Researcher: The target is a fimbrial protein from Erwiniaceae: MSNGTITFSADIIRESMSIPVIRRAIESIDPGPSGNIHVDMGAVSESQLSGIGNAVRPVMFEMRFDNYDASKVRVNFEGISSEFISGALESTNPAVAVRLYDAYGNILPINTPREYPLYPGVNVIRFISSLVVTGDKVCAGSLKASASYTLSYA

The starting design is a 68-residue minibinder: MLSEKQKVQMLVELAIQYLAERGEDSGIDVDEIRRLAKEVLKKNPKLDIWDQIEKIYEAYLEWKRKRQ

Predicted starting complex, target first:
């Protein structure tokens, strides 16, 4: 069993942008040692964050499992669920949460373990995060959301 | 579960990011990306999003090349 922290960050800006171009790095961790993951979701305008339930600024991240001797890994993202959109991760912004998805775009509620097959060699398990609007008044400023992740091998 | 419209929008945003990471971020035609995202999703509904984005990317570059 391995544990670590994943932190999501974004900057909510007041300027309206026609097409935001954001460069991001795909975050990878070695599943052997515990690690801390930071997912930089970049800048998002207040105008993109309108309408409760709307999700914007998807960002891909992945976990890499290199040369180990298990047939499965159980992954659980543990954190405080938003009061307004159950299963989304609470952030420092009261009107915005972080929603997770599996590689197929299915919503992945936090605090819900999922198992993934592992095959000989390198395995990559992929996830997506997005910002989801949970309230009517989204304020500009920095945003952070933190969760723990737990890896169990079988 | 995401609606089709929501998934298309997610694919569009991710494809733009994918292009930017590969230095193809000059003059991105968002309307064409959206058209391709709809087509790729329709033809490949069972692929994961990474594979769908890669198909969008390849089709977009092919489309750009034909316009030269």
């Amino acid at each position: 069993m391995s544990n670590g922290t994943i932190t999501f960050s974004a900057d909510i800006i007041r300027e309206s942008m026609s097409i935001p171009v954001i460069r991001r790095a795909i975050e990878s961790i070695d599943p052997g040692p515990s690690g801390n993951i930071h997912v930089d979701m970049g800048a998002v305008s207040e105008s993109q964050l309108s309408g409760i339930g709307n999700a914007v600024r998807p960002v891909m991240f992945e976990m890499r499992f290199d040369n180990y001797d298990a047939s499965k890994v159980r992954v659980n993202f543990e954190g405080i669920s938003s009061e307004f959109i159950s299963g989304a991760l609470e952030s420092t912004n009261p009107a915005v949460a972080v929603r997770l998805y599996d590689a197929y775009g299915n919503i992945l509620p936090i605090n819900t373990p999922r198992e993934y097959p592992l095959y000989p060699g390198v395995n990559v398990i992929r996830f997506i995060s997005s910002l989801v609007v949970t309230g009517d008044k989204v304020c500009a400023g920095s945003l952070k959301a933190s969760a723990s992740y737990t890896l169990s091998y079988a | 579960m995401l609606s089709e419209k929501q998934k298309v929008q997610m694919l569009v945003e991710l494809a733009i990011q994918y292009l930017a990471e590969r230095g193809e971020d000059s003059g991105i035609d968002v309307d064409e990306i959206r058209r391709l995202a709809k087509e790729v999703l329709k033809k490949n509904p069972k692929l994961d999003i990474w594979d769908q984005i890669e198909k969008i990317y390849e089709a977009y570059l092919e489309w750009k090349r034909k316009r030269q």

Where do they meet?

Modeller: Every structure and binding outcome here is computed, and none is measured. The target offers a strand surface including Met60, Tyr101, Arg126 and Ile128, bordered by loops. On the binder's first helix, Met10, Glu13 and Leu14 gather around target Pro58. Binder Lys7 and Glu13 hydrogen-bond to the target backbone at Tyr104 and Arg57, respectively. On the binder's third helix, Ile49 forms a backbone-to-backbone hydrogen bond with target Ala103, and Trp50 lies across the strands.

Researcher: With that design as the baseline, should the E13K, I49L mutant bind worse?

Modeller: Yes, it is predicted to bind far worse. Binder Lys13 still rests on target Pro58 but loses the bond to Arg57, plausibly because lysine cannot accept a hydrogen bond as glutamate does. Binder Leu49 keeps isoleucine's contacts with a different shape. Either mutation could be responsible, and neither is kept.

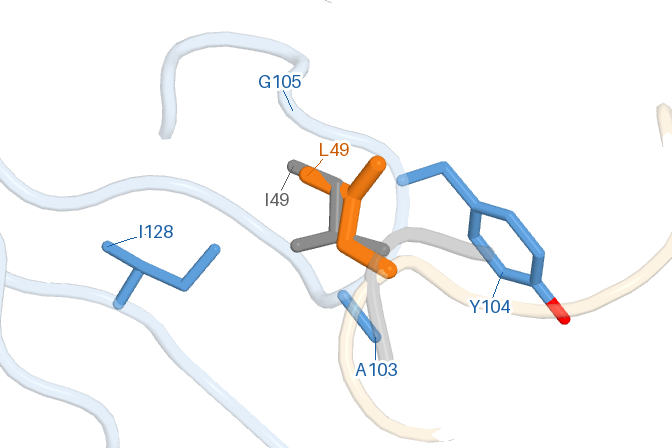
I49L is shown by target Ala103, Tyr104 and Ile128, with the old side chain gray, the new one orange and target residues blue. Only one of the repeated predictions is pictured each time, with dashes for its possible hydrogen bonds; a bond that most other predictions lack is treated as absent in the text.

Researcher: How do you rate M1N with I49V?

Modeller: Most likely beneficial: predicted binding improves, and this becomes the baseline. Binder Val49 keeps the backbone bond and the contacts with target Tyr104 and Ile128, and also nestles against Ala103. Binder Asn1 only grazes the target, while its neighbour Leu2 gains contact with target Ile107. The smaller valine may seat more closely, though the two mutations' effects aren't separated.

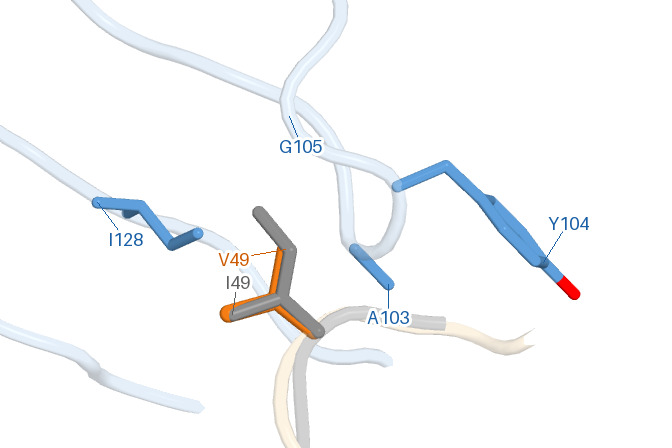
I49V is shown beside target Ala103, Tyr104, Gly105 and Ile128.

Researcher: Does the N1M, D48P mutant retain less affinity than this baseline?

Modeller: No, its predicted affinity is about the same, so the baseline stands. Binder residue 1 is peripheral either way. Binder Pro48 leans on target Tyr104 as aspartate does, but gives up Ala103. Restoring methionine at no apparent cost hints that valine matters more in the previous gain, although proline could mask a loss.

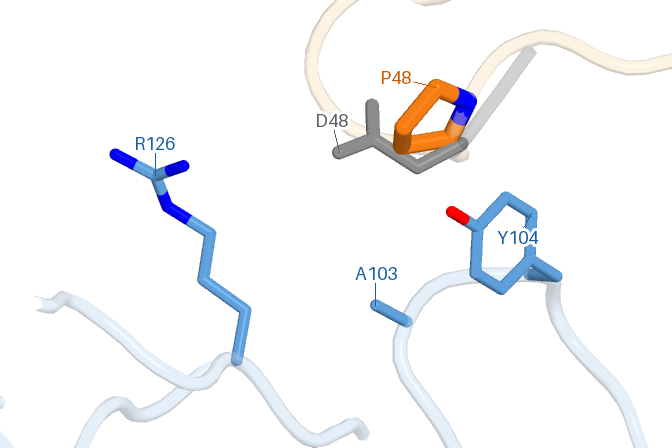
D48P is shown near target Ala103, Tyr104 and Arg126.

Researcher: In which direction, if any, does binding move with L47F and V49M?

Modeller: Downward, in the prediction. Binder Phe47, like leucine, only brushes target Tyr104. Binder Met49 keeps the backbone bond but trades packing against target Ala103 for Gly105, and binder Leu2 leaves target Ile107. A long, flexible side chain may suit position 49 less than a compact, branched one.

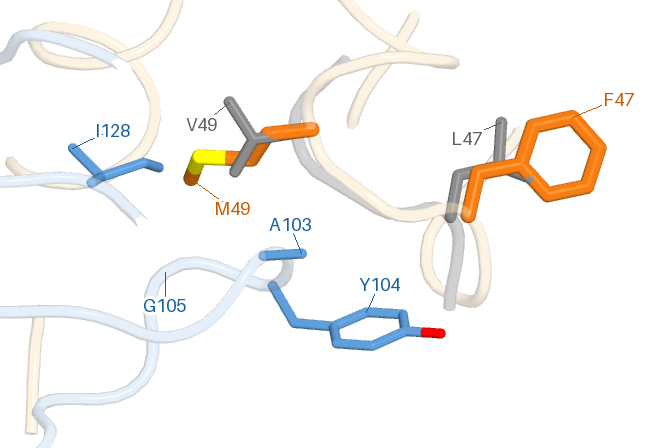
V49M and L47F are shown with target Ala103, Tyr104, Gly105 and Ile128.

Researcher: Do you estimate that N1S with L2M strengthens, weakens or preserves binding?

Modeller: Preserves it, by this estimate, and the baseline stays. Binder Ser1 hardly meets the target, while Met2 keeps leucine's contact with target Tyr101 and drops the one with Ile107. That second contact appears dispensable.

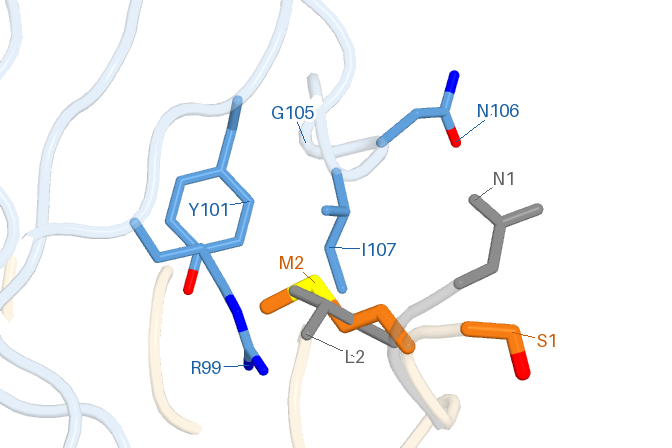
L2M and N1S are shown near target Tyr101, Asn106 and Ile107.

Researcher: Should the L14Q, K46R mutant bind worse than the baseline?

Modeller: Yes, far worse, as modelled. Binder Leu14 covers target Pro58 and Met60. Glutamine stays against Met60 and bonds to the Pro58 backbone, but binder Met10 loses target Tyr101 and binder Glu13 loses its backbone bond. Binder residue 46 remains marginal, so the likelier cause is a polar amide on a hydrophobic patch. New hydrogen bonds, here and at the binder's N-terminus, don't appear to compensate.

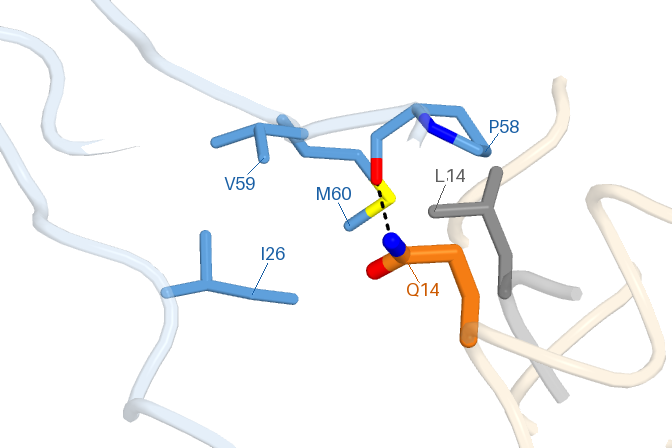
L14Q is shown with target Ile26, Pro58, Val59 and Met60.

Researcher: What is your rating of E13Y with L14V?

Modeller: Most likely harmful, with a large predicted loss. Binder Tyr13 touches target Pro58 without bonding to Arg57, and binder Val14 reaches target Met60 but no longer Pro58. Binder Gln17 also loses a hydrogen bond that it makes to the target's Pro58 backbone in the baseline. Together the mutations seem to loosen the first helix's hold on this loop.

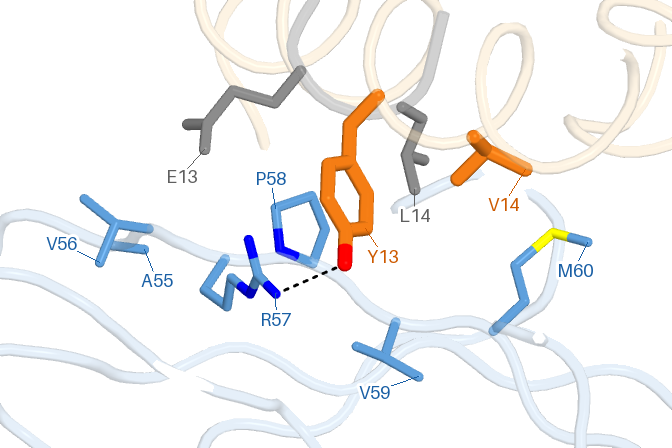
E13Y and L14V are shown along target Arg57, Pro58, Val59 and Met60.

Researcher: Does M10E with D48G leave less affinity?

Modeller: Yes, much less is predicted, and the binder shifts on the target. Binder Met10 spans target Pro58, Tyr101 and Ile128, whereas glutamate keeps only Pro58. Binder Gly48 all but lets go of target Ala103 and Tyr104, and binder Glu13 swaps its backbone bond for a salt bridge with target Arg57. Placing a charge against a nonpolar surface is probably costly, and glycine may also slacken the binder's loop.

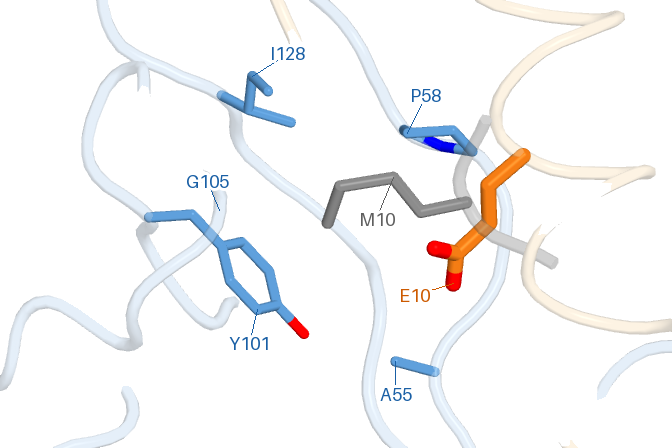
M10E is shown among target Pro58, Tyr101 and Ile128.

Researcher: Which way, if any, does binding go with D48P and W50Y?

Modeller: Upward: modelled binding improves, and both mutations join the baseline. Binder Tyr50 keeps tryptophan's contacts with target Met60 and Arg126 and adds Ile26, while binder Val49 now reaches target Met60. Binder Pro48 again sits against target Tyr104 alone. Since D48P makes little difference alongside N1M, the smaller ring at position 50 may be what helps, but it isn't tested alone.

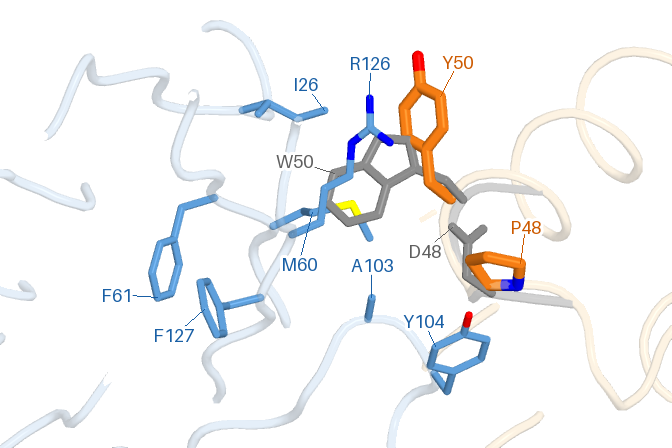
W50Y and D48P are shown with target Ile26, Met60, Tyr104 and Arg126.

Researcher: Should the K7G, P48I mutant bind worse than this new baseline?

Modeller: Yes, it is expected to. Binder Gly7 has no side chain to bond to the backbone of target Tyr104, while binder Ile48 touches both that residue and target Ala103. Glycine may destabilize the helix, or removing proline may relax the loop. The contacts alone don't settle the cause.

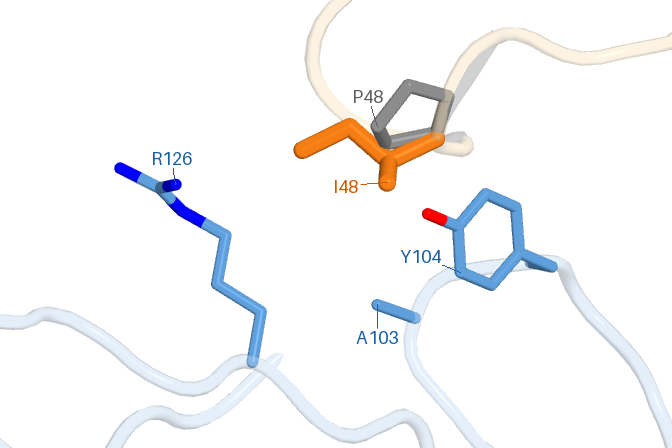
P48I is shown beside target Ala103, Tyr104 and Arg126.

Researcher: How would you rate K7R with Y50F?

Modeller: Most likely neutral, by the prediction, so neither is adopted. Binder Arg7 makes lysine's hydrogen bond, and binder Phe50 meets target Ile26, Met60 and Arg126 just as tyrosine does. The hydroxyl seems to contribute little.

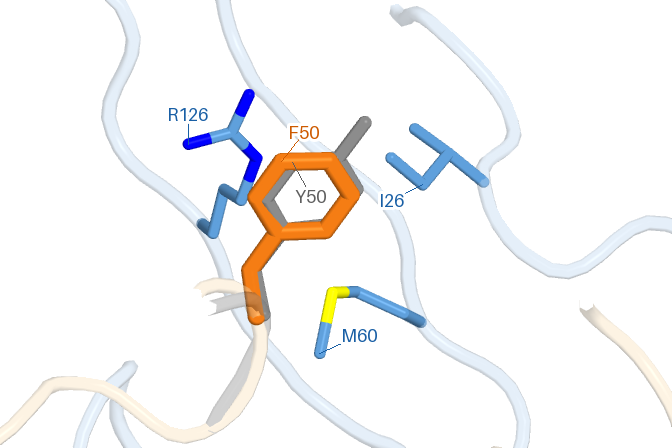
Y50F is shown against target Ile26, Met60 and Arg126.

Researcher: Does the K7R, E21S mutant hold less affinity?

Modeller: No, computed affinity is about level, and the baseline is unchanged. Binder Arg7 keeps the hydrogen bond and adds contact with target Gly105. Binder Glu21 lies against target Arg24 and Ala25, while the shorter serine reaches only Ala25, which suggests a forgiving edge of the interface.

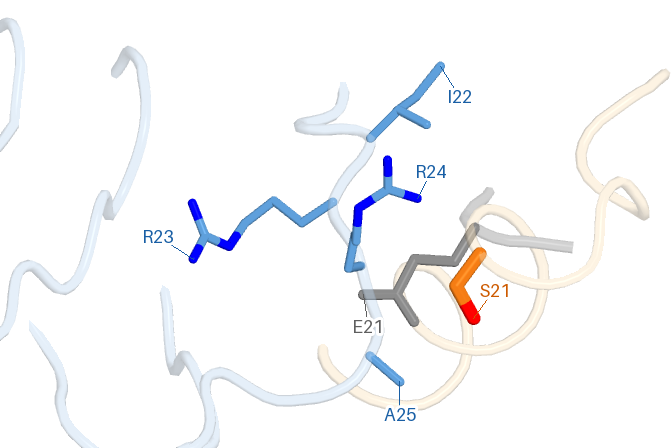
E21S is shown by target Ile22, Arg23, Arg24 and Ala25.

Researcher: What is the direction of any change with L14F and Y50F?

Modeller: Downward: predicted binding deteriorates. In this baseline, binder Leu14 touches target Pro58 and Val59, and phenylalanine adds Met60 and Ile128. Binder Phe50 keeps tyrosine's contacts and is tolerated alongside K7R, so suspicion falls on L14F. Its ring touches more of the target but may be too bulky for the helix to sit well.

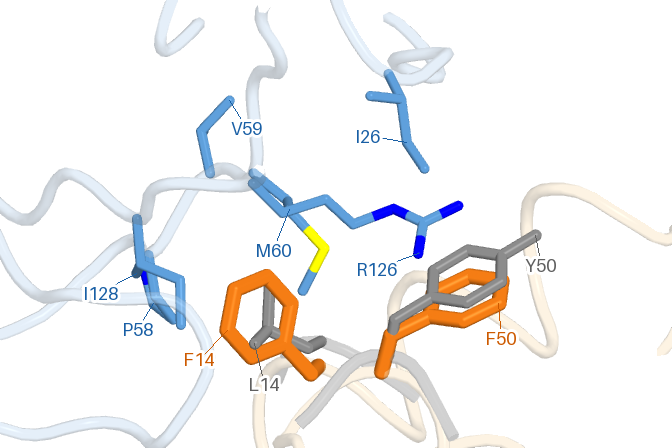
L14F and Y50F are shown with target Ile26, Pro58, Val59, Met60, Arg126 and Ile128.

Researcher: Would K7Q with Y50V strengthen, weaken or preserve binding?

Modeller: Preserve it, by this estimate, leaving the baseline in place. Binder Gln7 makes no lasting contact, and binder Val50 keeps target Met60 and Arg126 but misses Ile26. So neither the lysine's hydrogen bond nor an aromatic ring at position 50 looks essential, and reaching target Ile26 is unlikely to explain the earlier gain by itself.

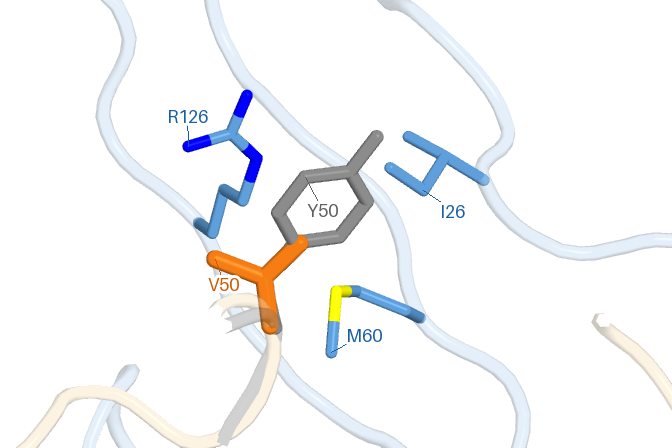
Y50V is shown near target Ile26, Met60 and Arg126.

Researcher: Should the Q17N, V49I mutant bind worse?

Modeller: No, it is predicted to bind about as well, and the baseline holds. Binder Asn17 preserves glutamine's bond to the backbone of target Pro58. Binder Ile49 keeps all of valine's contacts and adds target Gly105. Either beta-branched residue seems to fit in this setting.

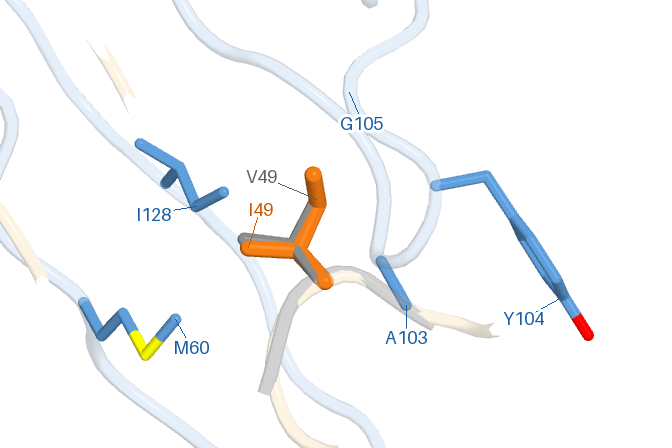
V49I is shown among target Met60, Ala103, Tyr104, Gly105 and Ile128.

Researcher: How do A20G and E21S rate together?

Modeller: Most likely neutral for predicted binding, and they aren't carried forward. Binder residue 20 has no consistent partner before or after, and Ser21 here loses both target Arg24 and Ala25. This end of the helix appears to supply little.

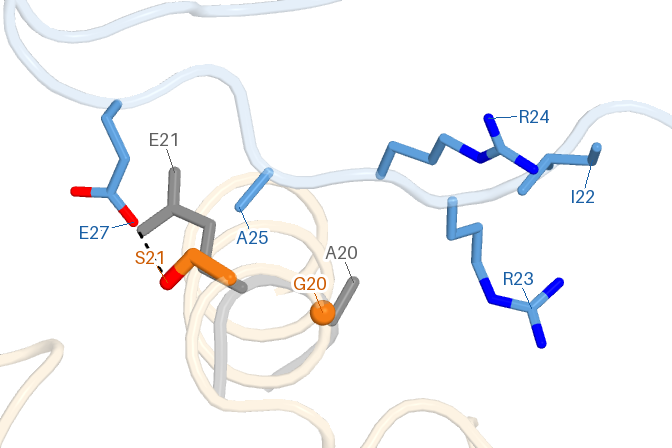
E21S and A20G are shown near target Arg23, Arg24 and Ala25.

Researcher: Does the L14F, E21W mutant retain less affinity?

Modeller: Yes, its modelled affinity is lower. Binder Phe14 again spreads onto target Met60 and Ile128, while binder Trp21 leaves target Arg24 and Ala25 and merely skims Arg23. Losing those two contacts is tolerated with serine, and both mutants carrying L14F fare worse, so crowding at position 14 is the likelier explanation.

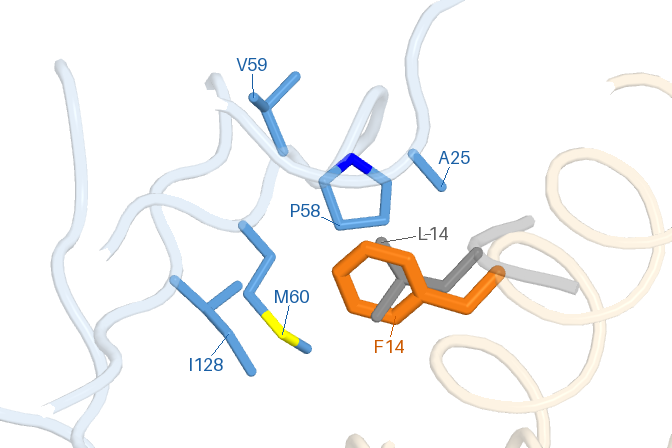
L14F is shown against target Pro58, Val59, Met60 and Ile128.

Researcher: Which design is best overall?

Modeller: The one carrying M1N, D48P, I49V and W50Y, which is predicted to bind far better than the start, with a confidently modelled interface. Its sequence is: NLSEKQKVQMLVELAIQYLAERGEDSGIDVDEIRRLAKEVLKKNPKLPVYDQIEKIYEAYLEWKRKRQ

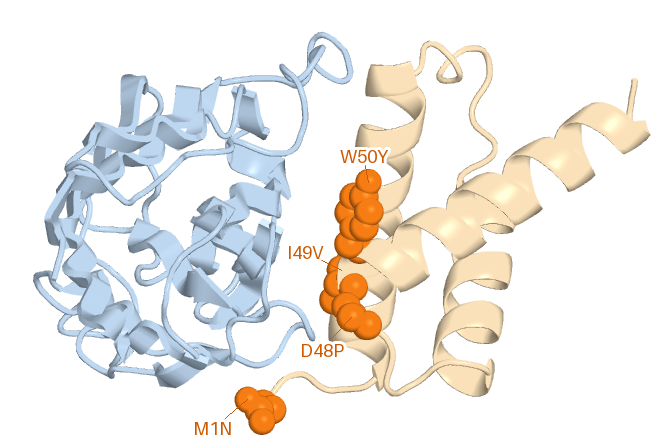
The whole final complex is shown with the target pale blue, the binder pale orange and the side chains that differ from the start as orange spheres.

Researcher: What does this target want from a binder?

Modeller: The mutations come in pairs, so each position's preference is an inference. On the binder's first helix, the predictions favor hydrophobic Met10 across target Pro58, Tyr101 and Ile128, and a medium-sized nonpolar Leu14 against target Pro58. They also favor Glu13 bonding to the backbone of target Arg57, while either amide at position 17 can bond to that of Pro58.

Around the third helix, they favor valine or isoleucine at 49, with its backbone bonded to target Ala103. Proline at 48 paired with tyrosine at 50 does well, and phenylalanine or valine can also cover target Met60 and Arg126. Binder positions 1, 2, 20 and 21 accept some variation, as does 7 with arginine or glutamine.

The predictions disfavor mutants with a charge at 10, lysine or tyrosine at 13, a polar, smaller or bulkier residue at 14, leucine or methionine at 49, or glycine at 7 or 48. Overall, they favor side chains that match the target's hydrophobic patch in size and polarity over those that simply add contacts.